# Fitting a minibinder to 3-oxoacyl-ACP reductase

A phenylalanine projects from a helix of the target, 3-oxoacyl-ACP reductase from Alphaproteobacteria, beside an open strand edge. A 63-residue minibinder lays its third strand along that edge and its helix against the target's helix.

Target: MIGLTRTLAREFGPDRIRVNAIAPGWVLTERQKKLWVTPESLAAHLSRQCLPDPIEPADMAGAVLFLASAASRMMTSQTLILDGGYISS

Starting binder: MSHRRIRLTLFENVMIVEVEEGGTTFMLVFVPDGGDSFSEEDRRELMERIRRRVEEFFEEEDQ

Co-folded model of the target and the binder:
Amino acid sequence: MIGLTRTLAREFGPDRIRVNAIAPGWVLTERQKKLWVTPESLAAHLSRQCLPDPIEPADMAGAVLFLASAASRMMTSQTLILDGGYISS
Amino acid sequence: MSHRRIRLTLFENVMIVEVEEGGTTFMLVFVPDGGDSFSEEDRRELMERIRRRVEEFFEEEDQ
């Protein structure tokens, strides 16, 4: 995915089109809440996140808005990792 | 062999490519700059370019 982002950013840059990626961690959807019946599996995942809350679909919207705005005007070819600070080791 | 889904969405002046694989969705966000709005034809052409390049990339990865 990083290679794809860089390739597209280079290709579309002359057209003044910025290209960035969002790499989410585990996003807890309403469907997953219904399918995930064990608090233990959620707690195990959250114990590896720096932030104590699960990531929700709405959390992606903020990153998209930032990338779409003038605040990120000079950002292209980058990947934003939105994983709550997940550390697997 | 990979169960990859690719979805293109046009939202105002922003184009989003979602790549879903193994329950994870990776998002590419394309943002035109310069204050110019793209015509509907320009947006359609851009979507076609993006789709082609993404498909070519994954075809190369799958070999």
């Amino acid at each position: 995915m990083i290679g794809l982002t860089r390739t597209l950013a280079r290709e579309f840059g002359p057209d003044r089109i910025r290209v960035n990626a969002i790499a989410p961690g585990w996003v807890l959807t309403e469907r997953q809440k219904k399918l995930w019946v064990t608090p233990e599996s959620l707690a195990a995942h959250l114990s590896r996140q720096c932030l104590p809350d699960p990531i929700e679909p709405a959390d992606m919207a903020g990153a998209v808005l930032f990338l779409a705005s003038a605040a990120s005007r000079m950002m292209t070819s980058q990947t934003l990792i939105l994983d709550g600070g997940y550390i697997s080791s | 062999m990979s169960h990859r889904r690719i979805r293109l969405t046009l939202f105002e002046n922003v184009m989003i490519v979602e790549v879903e694989e193994g329950g994870t969705t990776f998002m590419l966000v394309f943002v035109p700059d310069g204050g110019d709005s793209f015509s509907e034809e320009d947006r359609r052409e851009l979507m076609e370019r993006i789709r082609r390049r993404v498909e070519e990339f994954f075809e190369e990865e799958d070999q």

All structures and effects on binding here are computed, not measured. Each mutant is compared with the baseline, the best design so far. Substitutions are always in the binder, and target residues are marked as such.

## L to A at position 28, F to A at 30, F to L at 57

Strand residue L28 touches target L4, T5 and A21, and F30 covers target L8, F12, I17 and V19. Helix residue F57 meets target G3 and L4. Is shrinking them worthwhile?

Probably not; binding is predicted to fall. The binder shifts, and the alanines hydrogen-bond to the backbone of target N20 and R18. The large side chains may have held the strand in register.

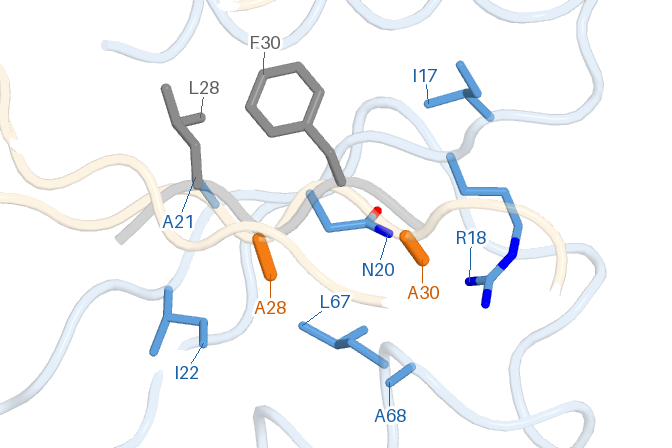
L to A at 28 and F to A at 30 (old side chains gray, new orange), with target I17, R18, N20 and A21 in blue. Throughout, dashed lines are the polar contacts of just the one model drawn; the text follows the consensus of the predictions, so the two can differ.

## M to P at position 1, P to F at 32

The binder's M1 has no lasting contact, and P32, ending the strand, grazes target R16 and I17. Is this pair favourable?

Yes, predicted binding improves, and this becomes the baseline. F32 rests on target I17, plausibly extending the nonpolar interface, and binder D33 gains a salt bridge to target R18. P1 stays clear.

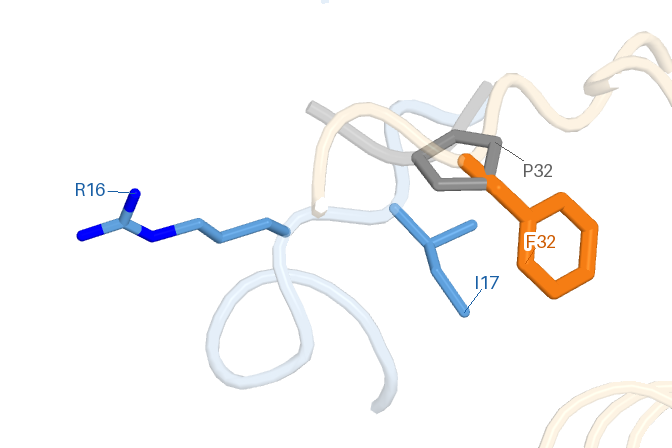
P to F at 32, with target R16 and I17.

## F to E at position 32, D to L at 33, F to L at 38

F32 covers target I17, while loop residues D33 and F38 meet target R18 and D15, respectively. Should this mutant be prioritized?

No, computed binding falls. L33 cannot form the salt bridge, L38 loses contact, and E32 puts a charge against nonpolar target I17. Any of these could contribute.

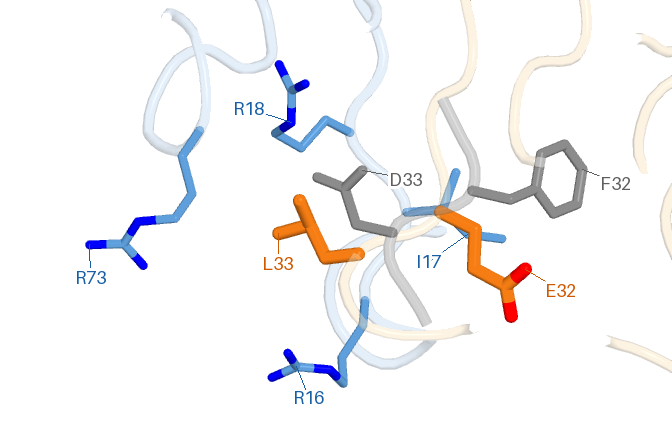
F to E at 32 and D to L at 33, with target R16, I17 and R18.

## D to E at position 33, R to L at 49

D33 pairs with target R18, and helix residue R49 lies on target F12. Is this mutant predicted to bind less well?

Yes, far less well. Both contacts survive, though some packing elsewhere loosens, including binder L46 on target I17. The contacts hardly explain so large a drop.

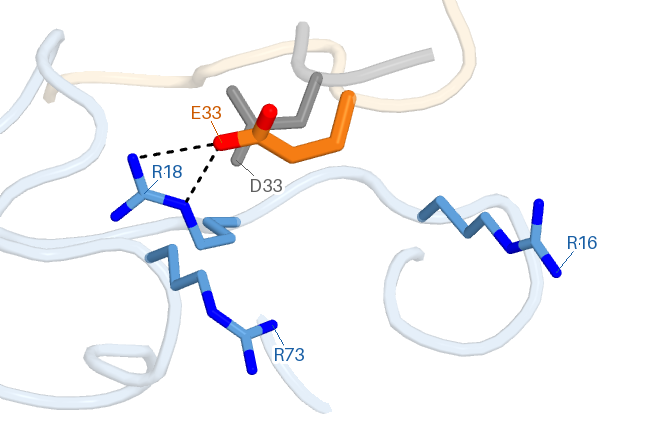
D to E at 33, with target R16 and R18.

## I to L at position 16, F to Y at 30, I to L at 50

I16, in the second strand, touches target V64; F30 covers target L8, I17 and V19; helix residue I50 meets target F12. Does the mutant retain less predicted affinity?

Yes, much less. Unchanged contacts leave the cause open, though tyrosine's hydroxyl may suit this oily patch poorly.

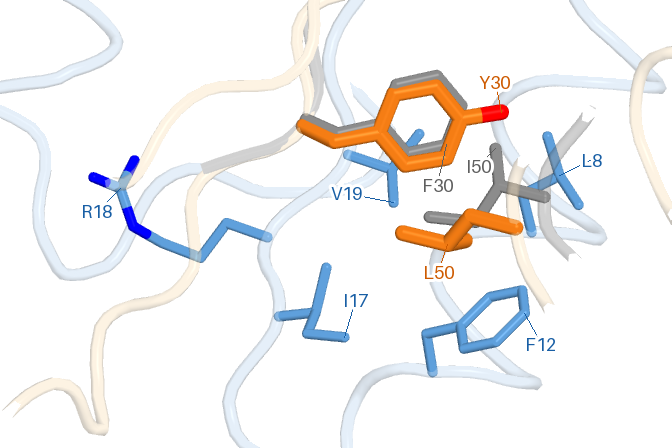
F to Y at 30 and I to L at 50, with target L8, F12, I17 and V19.

## F to D at position 30, F to L at 32

Both phenylalanines touch target I17, and F30 also reaches target L8 and V19. What would you anticipate?

A steep decline is predicted. The binder shifts, D30 pairs with target R18, and L32 hardly makes contact. The salt bridge seems poor compensation for lost nonpolar packing.

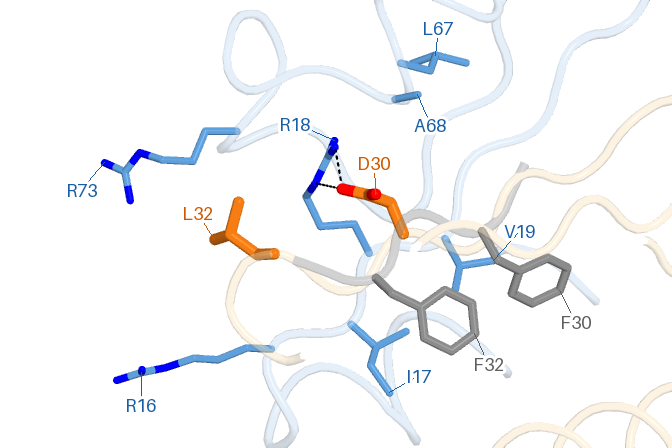
F to D at 30 and F to L at 32, with target I17, R18 and V19.

## L to F at position 28, V to A at 29, F to L at 57

L28 touches target M1, L4 and T5, V29 meets target I22 and L67, and F57 covers target L4. Is the exchange worth it?

Probably not; weaker binding is expected. F28 adds target L8 and A21, but A29 keeps only its backbone bond, and L57 moves to target T7 and L8. Those losses may outweigh the ring's reach.

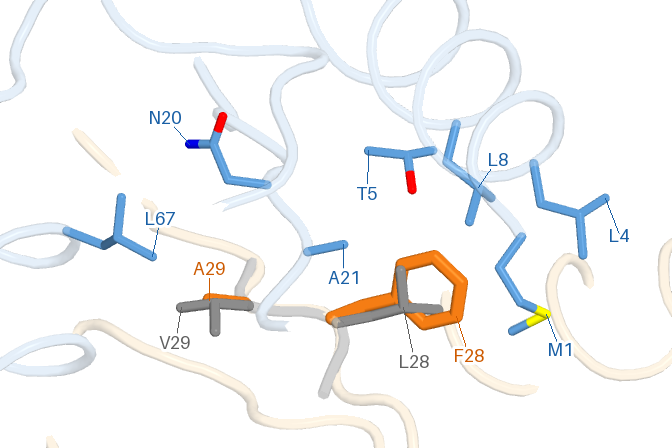
L to F at 28 and V to A at 29, with target L4, L8, A21 and L67.

## F to I at position 30, R to K at 49

F30 spans target L8, I17 and V19, and R49 lies on target F12. Are these substitutions favourable?

They are predicted to be about neutral, so the baseline stays. I30 touches only target V19, but binder I50 reaches target I17, perhaps compensating. K49 keeps the charge and the contact.

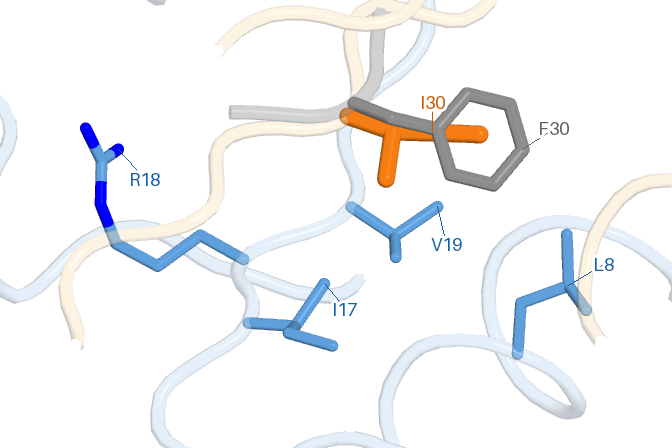
F to I at 30, with target L8, I17 and V19.

## F to I at position 30, S to L at 37, V to I at 54

F30 covers the same patch, loop residue S37 makes no steady contact, and helix residue V54 brushes target L8. Does this mutant deserve priority?

Yes, predicted binding rises, giving a new baseline. L37 meets target R16, and I54 reaches target L4 and L8. Since I30 also appears in the neutral mutant, this added packing is the likelier cause.

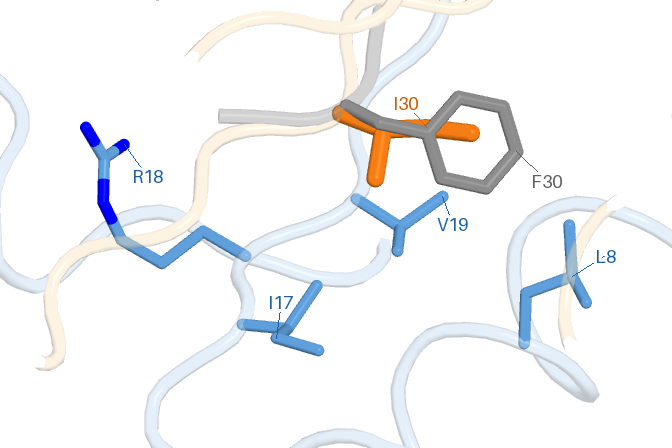
F to I at 30, with target L8, I17 and V19.

## L to M at position 28, I to K at 30, R to F at 53

L28 touches target L4, T5 and A21, and I30 meets target V19. Helix residue R53 forms a salt bridge with target E11. Does predicted binding weaken?

Yes, sharply, and the binder cannot be placed reliably. Burying a lysine and removing a salt bridge are both plausible causes.

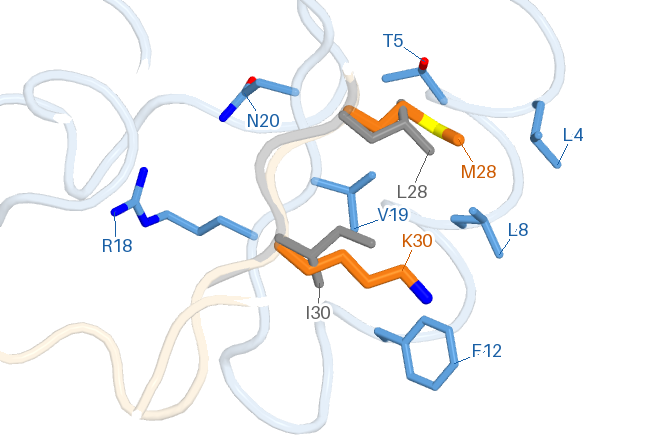
L to M at 28 and I to K at 30, with target L4, T5 and V19.

## V to Y at position 29, I to V at 30, I to L at 50

V29 touches target L67, I30 target V19, and I50 target F12 and I17. Is less affinity expected?

Yes, the mutant is predicted to retain less. Y29 trades target L67 for A21, I22 and V64, V30 keeps its contact, and L50 loses target I17. The nonpolar core may fit less snugly.

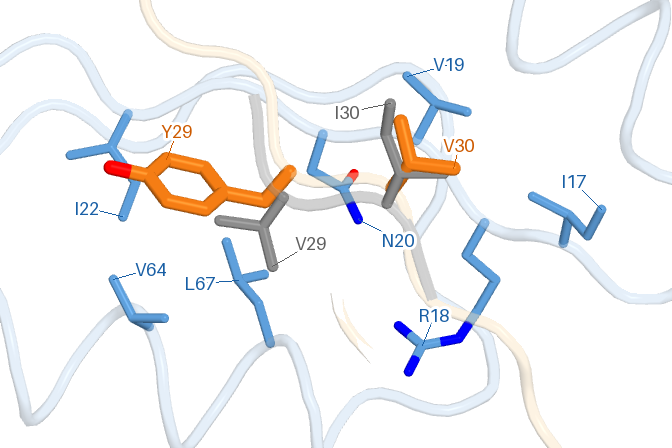
V to Y at 29 and I to V at 30, with target V19, I22, V64 and L67.

## D to G at position 33, R to Y at 49

D33 pairs with target R18, and R49 now pairs with target E11 while lying on target F12. What outcome would you expect?

A large computed decline, with no dependable binding position. Losing both salt bridges may be responsible, and glycine could loosen the loop.

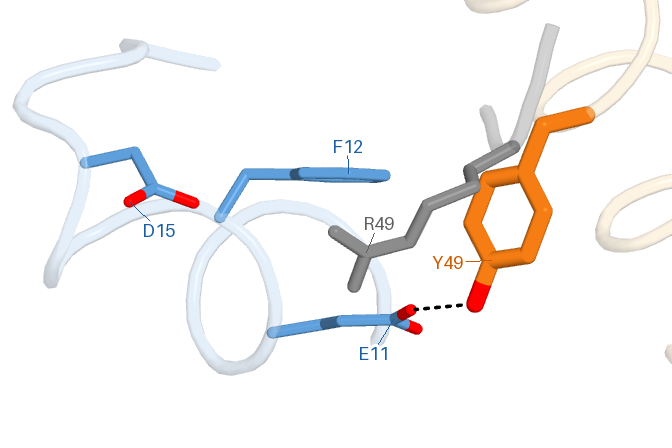
R to Y at 49, with target E11, F12 and D15.

## L to V at position 46, R to Q at 49

Helix residue L46 touches target F12, D15 and I17, and R49 meets target E11 and F12. Is this pair worth trying?

Probably not; a loss of binding is predicted. Both keep only target F12, presumably because valine is shorter and glutamine uncharged.

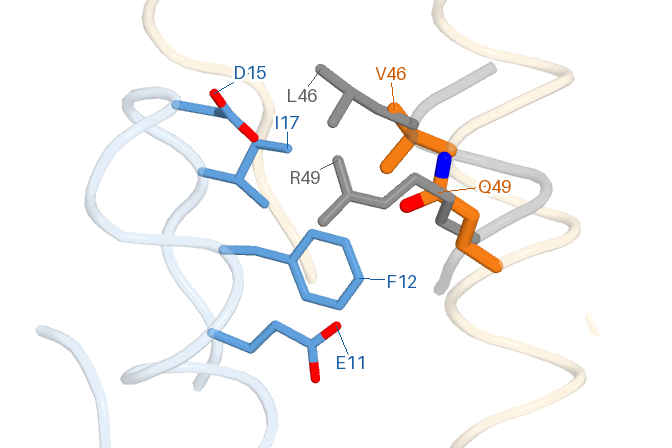
L to V at 46 and R to Q at 49, with target E11, F12, D15 and I17.

## F to V at position 26, R to P at 49

Strand residue F26 touches target M1 and A21, and R49 meets target E11 and F12. Is this favourable for binding?

No, the prediction is unfavourable. V26 keeps only target M1. P49 loses contact and may distort the helix, as binder L46 also leaves target F12.

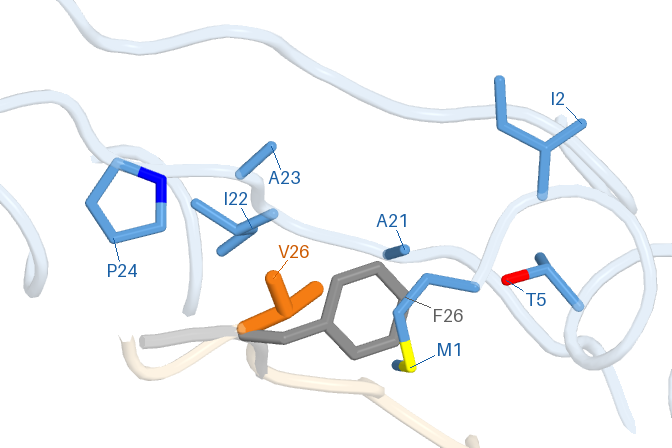
F to V at 26, with target M1 and A21.

## F to R at position 38, F to M at 57, F to E at 58

F38 touches target D15, F57 target L4, and neighbouring F58 target M1 and L4. Should this mutant take priority?

No, modelled binding falls. M57 touches target L4 and T7, but both charged residues lose contact. Glutamate probably makes a poor cover for nonpolar side chains.

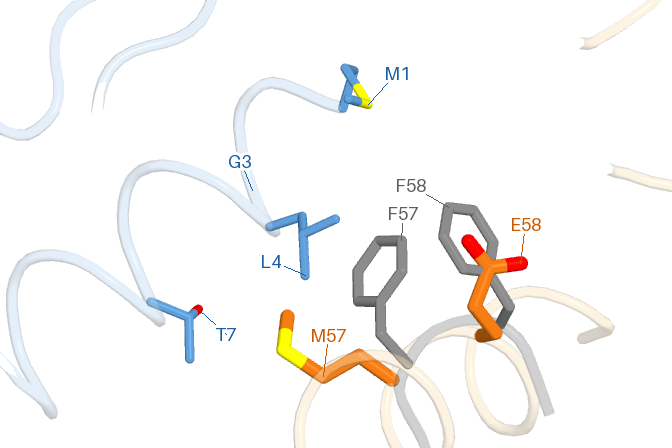
F to M at 57 and F to E at 58, with target M1, L4 and T7.

## L to E at position 8, F to L at 26, M to L at 27

The binder's L8, in its first strand, has no steady contact. F26 touches target M1 and A21, and M27 lies on target I22. Is this mutant predicted to bind less well?

No, it is predicted to bind better and becomes the baseline. L26 adds target A23, L27 keeps only its backbone bond to target I22, and E8 stays clear. Leucine may fit better at 26, but no substitution is isolated.

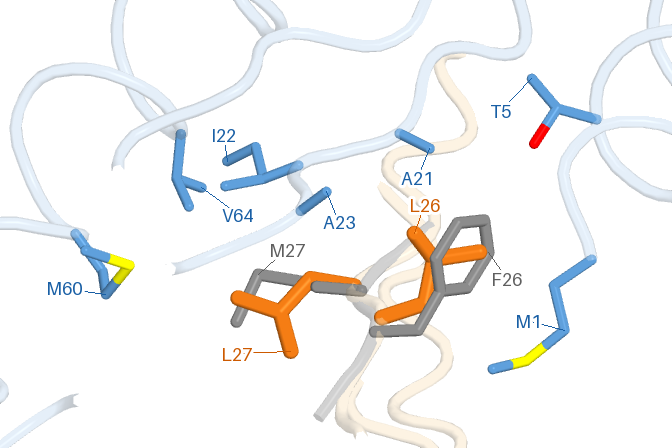
F to L at 26 and M to L at 27, with target M1, A21, I22 and A23.

## V to E at position 31, L to F at 37, R to Y at 53

Strand residue V31 touches target R18 and A68, L37 meets target R16, and R53 pairs with target E11. Does the mutant retain less predicted affinity?

Yes, less. F37 keeps its contact, and E31 gains a salt bridge to target R18, but binder D33 loses its own, suggesting competition. Y53 packs broadly but gives up the charge pairing.

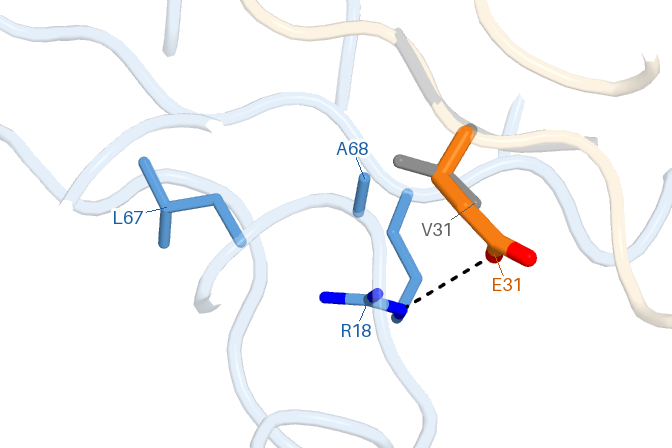
V to E at 31, with target R18 and A68.

## What this target wants

The best design carries P1, E8, L26, L27, I30, F32, L37 and I54. It is predicted to bind far better than the start, with a confidently modelled interface.

Final binder: PSHRRIRETLFENVMIVEVEEGGTTLLLVIVFDGGDLFSEEDRRELMERIRRRIEEFFEEEDQ

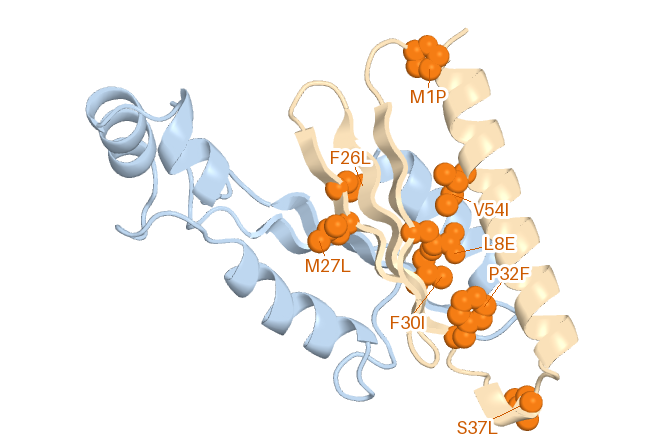
The final complex, target pale blue and binder pale orange, with changed side chains as orange spheres.

The predictions favor a strand whose backbone at 27, 29 and 31, continuing to 33, pairs with target I22, N20, R18 and R16. Its side chains are nonpolar: leucine at 26 and 28, valine at 29 and 31, isoleucine or phenylalanine at 30, and phenylalanine at 32. Loop residue L37 adds packing against target R16.

On the helix, they favor L46 and I50 against target F12, with I54, F57 and F58 around target L4. At the rim, they favor D33 opposite target R18, R53 opposite target E11, and a long positive side chain at 49.

Because substitutions come in groups, individual preferences remain inferences. The predictions argue against polar groups at 30, charges on nonpolar patches, alanines in the pairing strand, proline in the helix, and new salt bridges that displace existing contacts.